# Reshaping a nanobody against a DNA-binding domain

The target is a methylated-DNA-[protein]-cysteine S-methyltransferase DNA binding domain-containing protein from a SAR202 cluster bacterium.

Target sequence: MINCANKLPNTFEKIYAVVSSIPLGLVMTYSQVALYSGVTNPRLVGNALFKLNENNRNIPWQRVVNSRGRISDRSQEQMKNQKNLLESEGVCFDENDRIDLDIYGV

Starting nanobody: QVQLQESGGGLVQAGGSLRLSCVASGRISDNDLMVWFRQAPGKERKFVAAIKSDRTDYAESVKGRFTISRDNAKNTVHLQMNSLKPEDTAVYYCHSADFFTGKDYWGKGTQVTVSS

In silico complex, binder last:
Amino acid sequence: MINCANKLPNTFEKIYAVVSSIPLGLVMTYSQVALYSGVTNPRLVGNALFKLNENNRNIPWQRVVNSRGRISDRSQEQMKNQKNLLESEGVCFDENDRIDLDIYGV
Amino acid sequence: QVQLQESGGGLVQAGGSLRLSCVASGRISDNDLMVWFRQAPGKERKFVAAIKSDRTDYAESVKGRFTISRDNAKNTVHLQMNSLKPEDTAVYYCHSADFFTGKDYWGKGTQVTVSS
């Protein structure tokens, strides 16, 4: 409860630690991040990742995708940026913009 | 700590074939993701092919011409490149990602040059 010396909730720090552990070339789903973080609501994962610009943290947020192996809906610019980052890391998208989670998932 | 060493590159005429090898000095498992990338001069590094366990994936530009395979007994991943084109000219890199250690590794690359 009292994290008054910290700028972020303990829950976000747990999420950031899990996301930071995803090696280059692999991805996790939001539900997987929630599971490993001890967080019951995957929407908290999305919230924590959305807050990264405000937190000034260099976390590999691009390595988190939805359970269908797709980049989550957001602005076209943000989706293109995430896709470009993942492709540069060797994560391949099929013709339906899906990532094969059996290959690239943890 | 895994070290990756590529070999098998060289100069070949269009329509020819090459077989690249990536030997790992440390133990790798079937569940490790192994990827071939390539980088042409002045271009960004691009995905070529991936293998994890029995599953493979290929860039559209190489489907039907390139085959990735794994020889677990030798800790080696291969890239068989057939029907080579000048646009395949690049440095080819092997990459490994291991979820259990949270680490990834790059080889030093091997040059492939396809002349017309």

The site consists of loops and the helices beside them. The nanobody's CDR1 and CDR3 meet a largely nonpolar stretch around the target's Leu24 and Leu26, while CDR2 faces Asp100 through Gly105 and the framework covers Glu89, Gly90 and Cys92. Numbering is sequential along each chain rather than following an antibody scheme.

Every structure and binding outcome here comes from computation, not measurement. Each round makes replacements in the parent, the best nanobody so far.

## Round 1: Arg55Lys and Asp104Ser

In CDR2, Arg55 forms salt bridges with the target's Asp100 and Asp102 and touches Ile103. CDR3's Asp104 grazes the target's Leu24.

With both replacements applied, predicted binding is sharply reduced, and the parent stays. The model cannot place this nanobody reliably, so contacts cannot show which replacement is responsible.

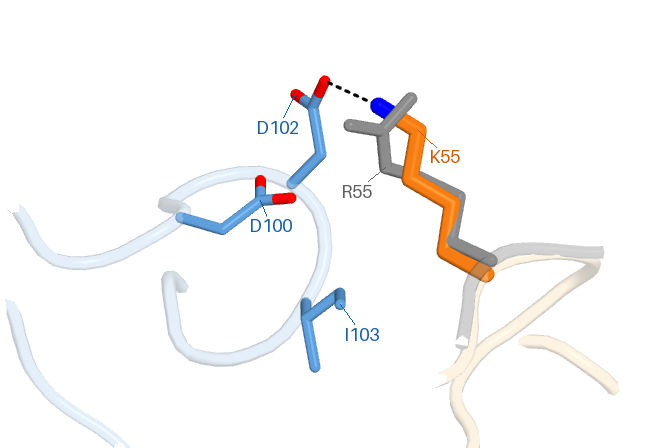
Arg55Lys beside the target's Asp100, Asp102 and Ile103, with the old side chain gray, the new one orange and target residues blue. Throughout, dashed lines are the polar contacts of just the one model drawn; the discussion ignores those that don't recur across predictions.

## Round 2: Arg55Lys and Asp57Lys

Arg55 again becomes lysine, while its CDR2 neighbor Asp57 gives up a side chain that hydrogen-bonds to the target's Tyr104.

This form is predicted to perform better than the parent and replaces it. Lys55 keeps arginine's contacts, and Lys57 lies against the target's Ile103 and adds a salt bridge to Asp100. Positive charge plausibly suits this acidic patch. Lysine's acceptance here also casts suspicion on Asp104Ser in round 1.

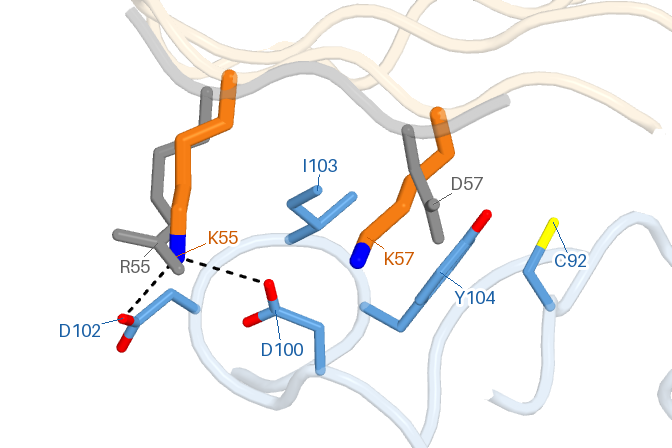
Arg55Lys and Asp57Lys with the target's Cys92, Asp100, Asp102, Ile103 and Tyr104.

## Round 3: Ala97Tyr and Phe99Leu

In CDR3, Ala97 rests on the target's Leu26, and Phe99 on Met28, Tyr36 and Val106.

The pair's computed affinity trails the parent's by far, so neither is kept. No dependable complex emerges. Tyrosine may crowd alanine's small space, leucine may cover too little surface, or both.

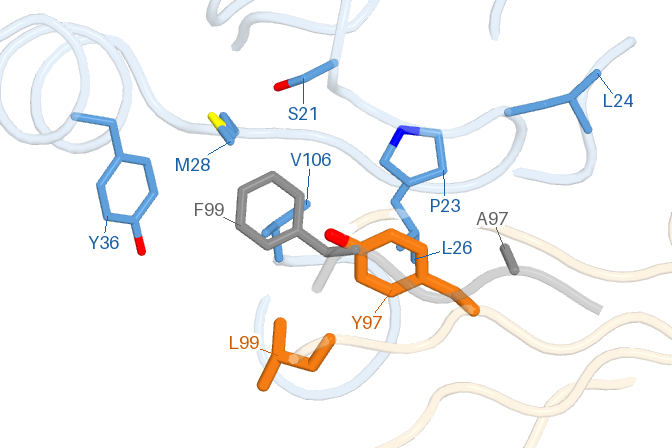
Ala97Tyr and Phe99Leu near the target's Leu26, Met28, Tyr36 and Val106.

## Round 4: Leu33Trp and Phe99Ile

CDR1's Leu33 touches the target's Leu26 and Tyr104, while Phe99 lies against Met28, Tyr36 and Val106.

With these replacements, modelled binding drops steeply, and the parent stands. The binding pose is again uncertain. Tryptophan's bulk and the loss of the ring at 99 are both possible causes.

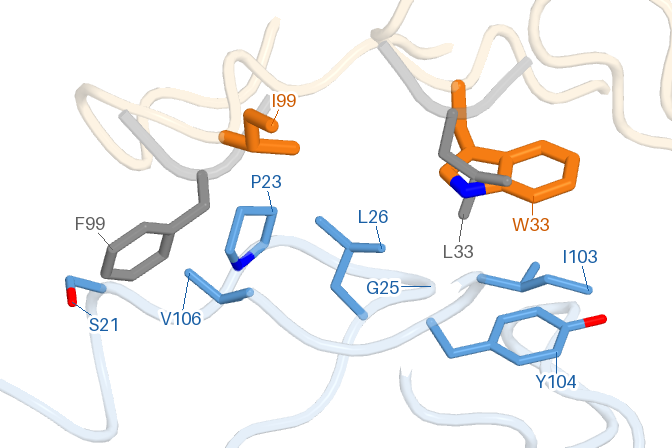
Leu33Trp and Phe99Ile near the target's Leu26, Tyr104 and Val106.

## Round 5: Leu33Val

Leu33, which bridges the target's Leu26 and Tyr104, loses one carbon.

The valine form is expected to perform far worse than the parent and is dropped. Val33 keeps the target's Leu26 and meets Ile103, but loses Tyr104. It is probably too short to span the gap.

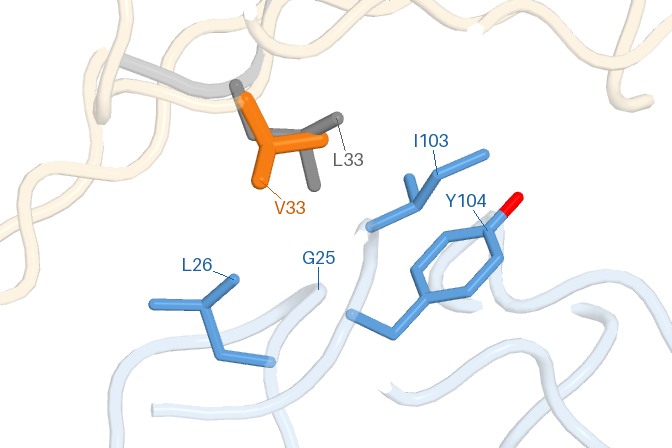
Leu33Val among the target's Gly25, Leu26, Ile103 and Tyr104.

## Round 6: Lys52Arg

CDR2's Lys52 leans on the target's Ile103 and hydrogen-bonds to the backbone of Gly105.

The predicted affinity with Lys52Arg exceeds the parent's, and it carries forward. Arginine keeps both contacts and adds a hydrogen bond to the backbone of Ile103. Its guanidinium group has several donors, which likely lets it hold neighboring carbonyls at once.

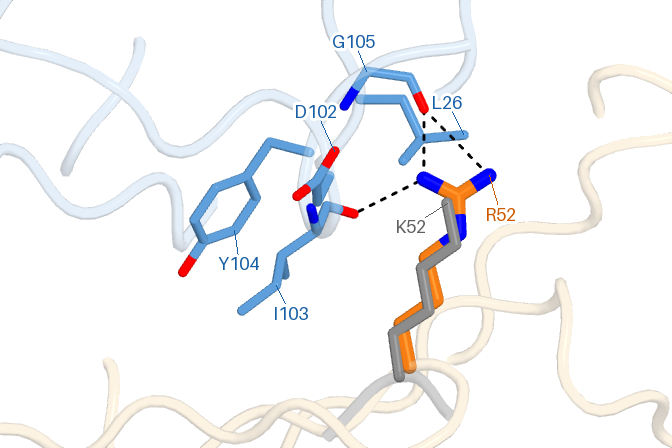
Lys52Arg alongside the target's Ile103, Tyr104 and Gly105.

## Round 7: Asp54Gly and Phe99Trp

CDR2's Asp54 has no lasting target contact. In the current parent's model, Phe99 touches the target's Val106.

With both applied, computed binding is maintained, and the parent stays. Gly54 remains out of contact, while Trp99 spreads over the target's Ser21, Ile22, Met28, Tyr36 and Val106. The wider footprint brings no evident gain.

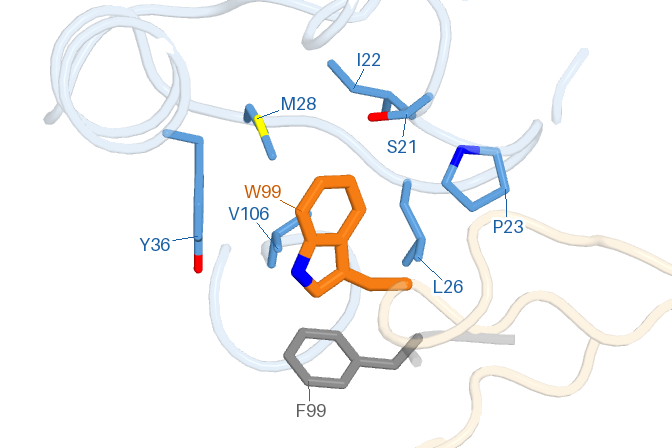
Phe99Trp with the target's Ser21, Ile22, Met28, Tyr36 and Val106.

## Round 8: Ser29Asp and Phe99Trp

Phe99, beside the target's Val106, again becomes tryptophan. Its partner replacement is at CDR1's Ser29, which makes no regular contact.

This form is modelled on a par with the parent and is not adopted. Asp29 stays clear, and the nanobody's Lys57 picks up the target's Tyr104. Trp99 now reaches only Val106, suggesting its broader fit was not dependable.

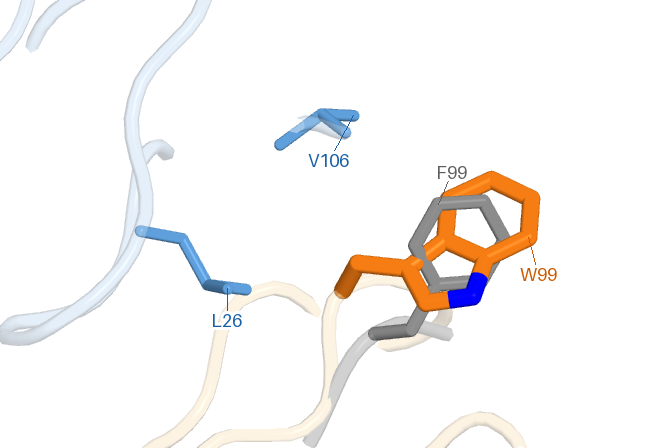
Phe99Trp near the target's Leu26 and Val106.

## Round 9: Gly102Ala

CDR3's Gly102 only brushes the target's Ser21 and Pro23.

The expected affinity with Gly102Ala roughly equals the parent's, so glycine stays. The new methyl group meets Ser21, while the nanobody's Ala97 loses the target's Pro23. These small changes may offset each other.

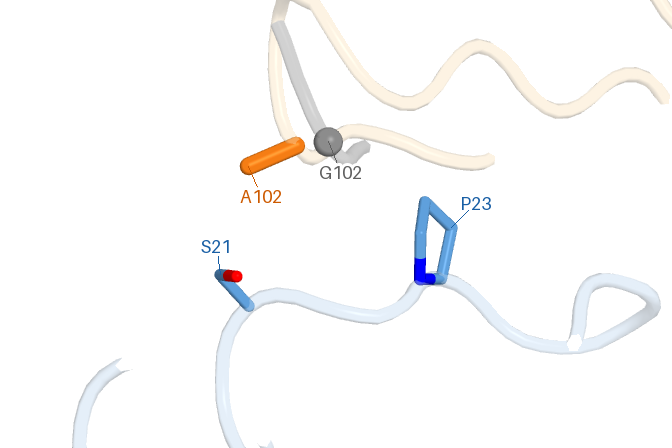
Gly102Ala next to the target's Ser21 and Pro23.

## Round 10: Asp54Gly

Asp54, which sits in CDR2 without engaging the target, is now replaced alone.

Predicted binding is essentially unchanged, and so is the parent. Glycine makes no steady contact either. This suggests that round 7 did not conceal two opposing effects.

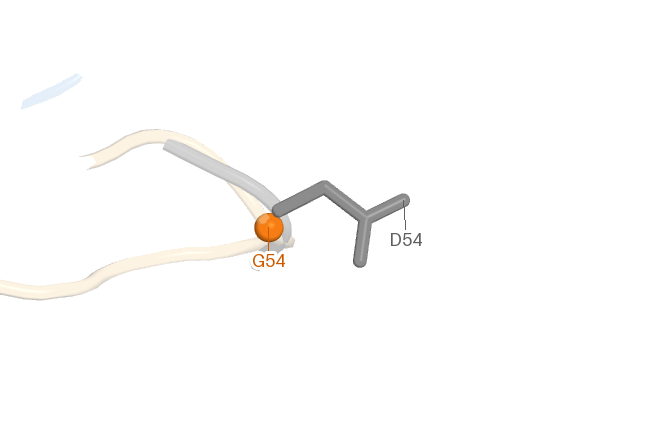
Asp54Gly, with no target residue close enough to draw.

## Round 11: Asn31Asp

CDR1's Asn31, which has no persistent target contact, takes on a negative charge.

The Asn31Asp form is computed to perform like the parent and is set aside. Aspartate also stays off the target, probably too distant for its charge to matter.

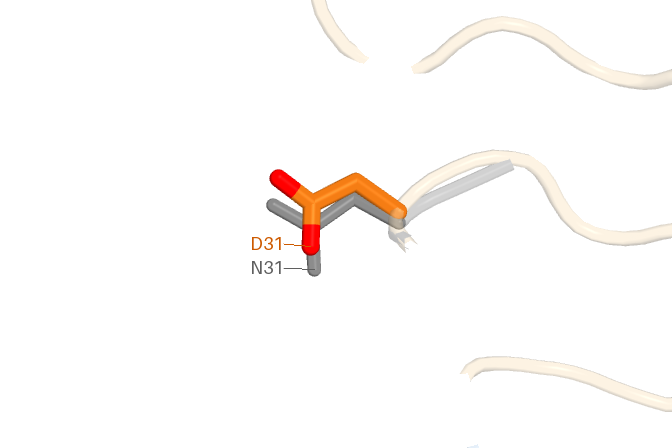
Asn31Asp, with no target residue within drawing range.

## Round 12: Leu33Phe and Gly102Arg

Leu33 contacts the target's Gly25, Leu26 and Tyr104, while CDR3's Gly102 skims Ser21 and Pro23.

The pair's modelled affinity about matches the parent's, and neither is retained. Phe33 keeps leucine's partners and adds the target's Ile103, whereas Arg102 finds no steady partner. Nearby contacts shuffle: the nanobody's His95 trades packing against the target's Leu24 for a hydrogen bond to its backbone, and Ala97 loses Leu26. Unlike valine, phenylalanine apparently has the reach that position 33 needs.

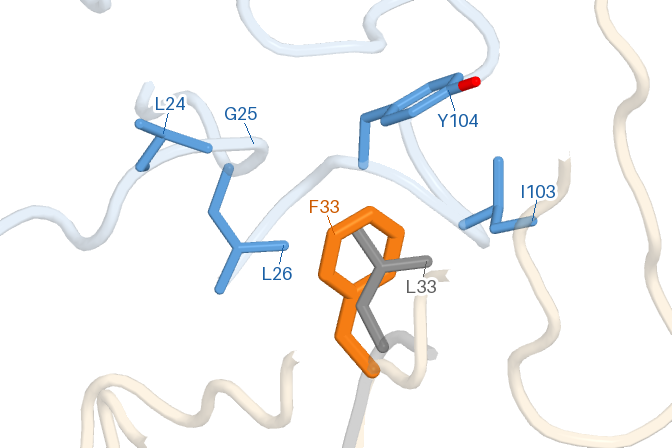
Leu33Phe among the target's Gly25, Leu26, Ile103 and Tyr104.

## Round 13: Ser53Asn and Lys103Ser

CDR2's Ser53 has no consistent target contact, and CDR3's Lys103 lies at the fringe of the target's Pro23.

With both applied, predicted binding is enhanced, giving a new parent. Neither new residue adds a contact. Instead, the nanobody's Phe99 gains the target's Ser21 and Pro23, and Lys57 gains Tyr104. The loops may settle more favorably, but neither replacement can be credited alone.

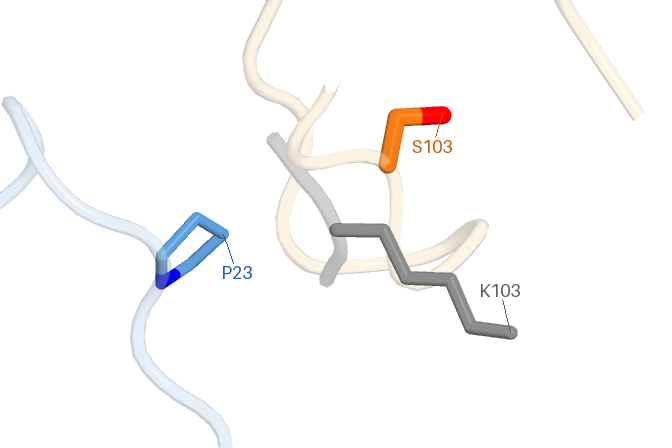
Lys103Ser near the target's Pro23.

## Round 14: Ile51Arg and Phe99Met

CDR2's Ile51 grazes the target's Ile103. Phe99 now covers Ser21, Pro23, Met28, Tyr36 and Val106.

This form is expected to perform far worse than the parent and is discarded. Arg51 makes no lasting contact, and Met99 keeps only Val106. The nanobody's Phe100 also loses the target's Tyr36 and Val106, and its Asp104 loses Pro23. A flexible chain may support CDR3 less well than a ring, though Arg51 could also disturb the fold.

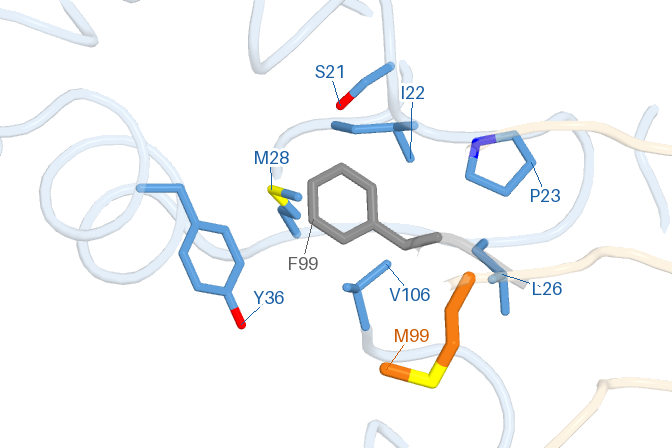
Phe99Met with the target's Ser21, Pro23, Met28, Tyr36 and Val106.

## Round 15: Thr56Leu and Asp104Glu

CDR2's Thr56 brushes the target's Ile103. The nanobody's Asp104 touches the target's Pro23 and hydrogen-bonds to the backbone of Leu24.

The pair's computed affinity trails the parent's, so the parent remains. Leu56 stays marginal, and Glu104 keeps the hydrogen bond but loses Pro23. The longer acid may fit less snugly, although its effect is not isolated.

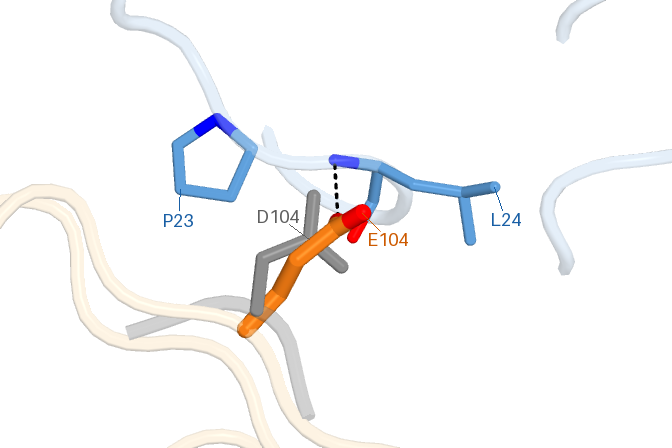
Asp104Glu beside the target's Pro23 and Leu24.

## Round 16: Phe99Trp

Phe99, spanning the target's Ser21, Pro23, Met28, Tyr36 and Val106, becomes tryptophan on its own.

Modelled binding is reduced, and phenylalanine stays. Trp99 loses Pro23, the nanobody's Phe100 loses the target's Tyr36 and Val106, and Lys57 loses Tyr104. The larger ring, tolerated in an earlier parent, may disrupt the closer fit this CDR3 has acquired.

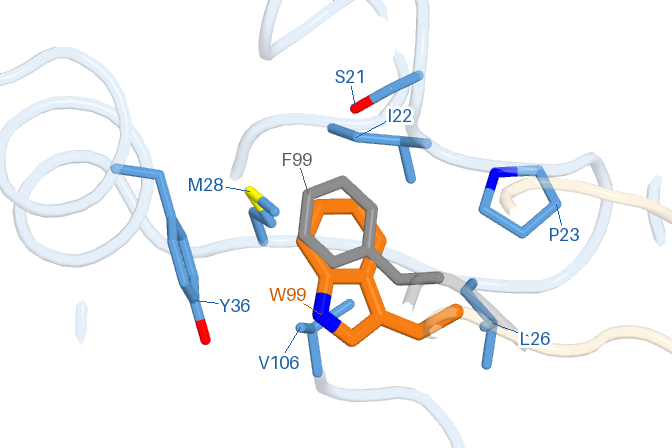
Phe99Trp among the target's Ser21, Pro23, Met28, Tyr36 and Val106.

## Round 17: Ala97Val and Asp98Glu

In CDR3, Ala97 nestles against the target's Pro23 and Leu26, which Asp98 only skims.

This form is predicted to perform far worse than the parent and is dropped. Val97 keeps both partners, but Glu98 has no steady contact. The nanobody's Phe99 loses the target's Ser21 and Pro23, and Lys57 loses Tyr104. Added bulk at either replaced position could be displacing the loop.

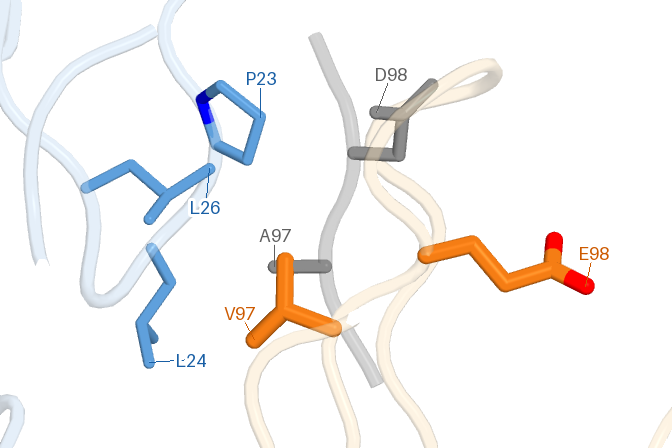
Ala97Val and Asp98Glu near the target's Pro23, Leu24 and Leu26.

## What this target wants

The best design is the round 13 parent, carrying Lys52Arg, Ser53Asn, Arg55Lys, Asp57Lys and Lys103Ser. It is predicted to bind far better than the starting nanobody, with a confidently modelled interface.

Final nanobody: QVQLQESGGGLVQAGGSLRLSCVASGRISDNDLMVWFRQAPGKERKFVAAIRNDKTKYAESVKGRFTISRDNAKNTVHLQMNSLKPEDTAVYYCHSADFFTGSDYWGKGTQVTVSS

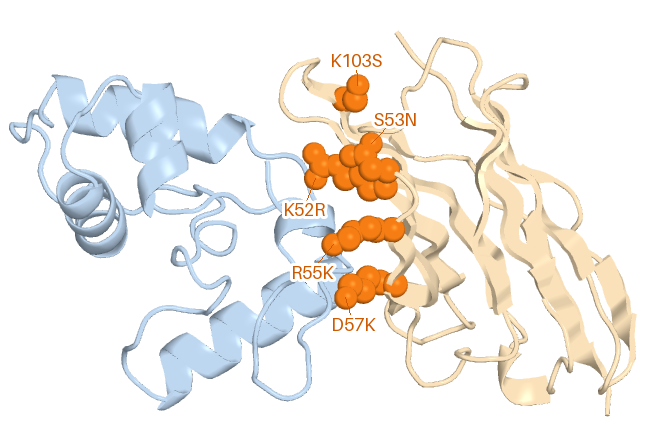
The final complex, with the target pale blue, the nanobody pale orange and side chains that differ from the start as orange spheres.

The predictions favor a positively charged CDR2: lysines at 55 and 57 facing the target's Asp100 and Asp102, and arginine at 52 bonding to the backbone of Ile103 and Gly105.

Around the target's Pro23 to Met28, they favor closely fitted nonpolar side chains: leucine or phenylalanine at nanobody position 33, alanine at 97 and phenylalanine at 99. Aspartate at 104 supplies a hydrogen bond to the target's Leu24 backbone. The nanobody's Phe37, Phe47, His95, Phe100 and Trp106 also contribute contacts but were never varied.

The clearest things to avoid are valine at 33 and, in the final CDR3, tryptophan at 99. Larger residues at 97, nonaromatic residues at 99 and replacements of Asp104 also accompany weaker predicted binding, though only ever in pairs with another change.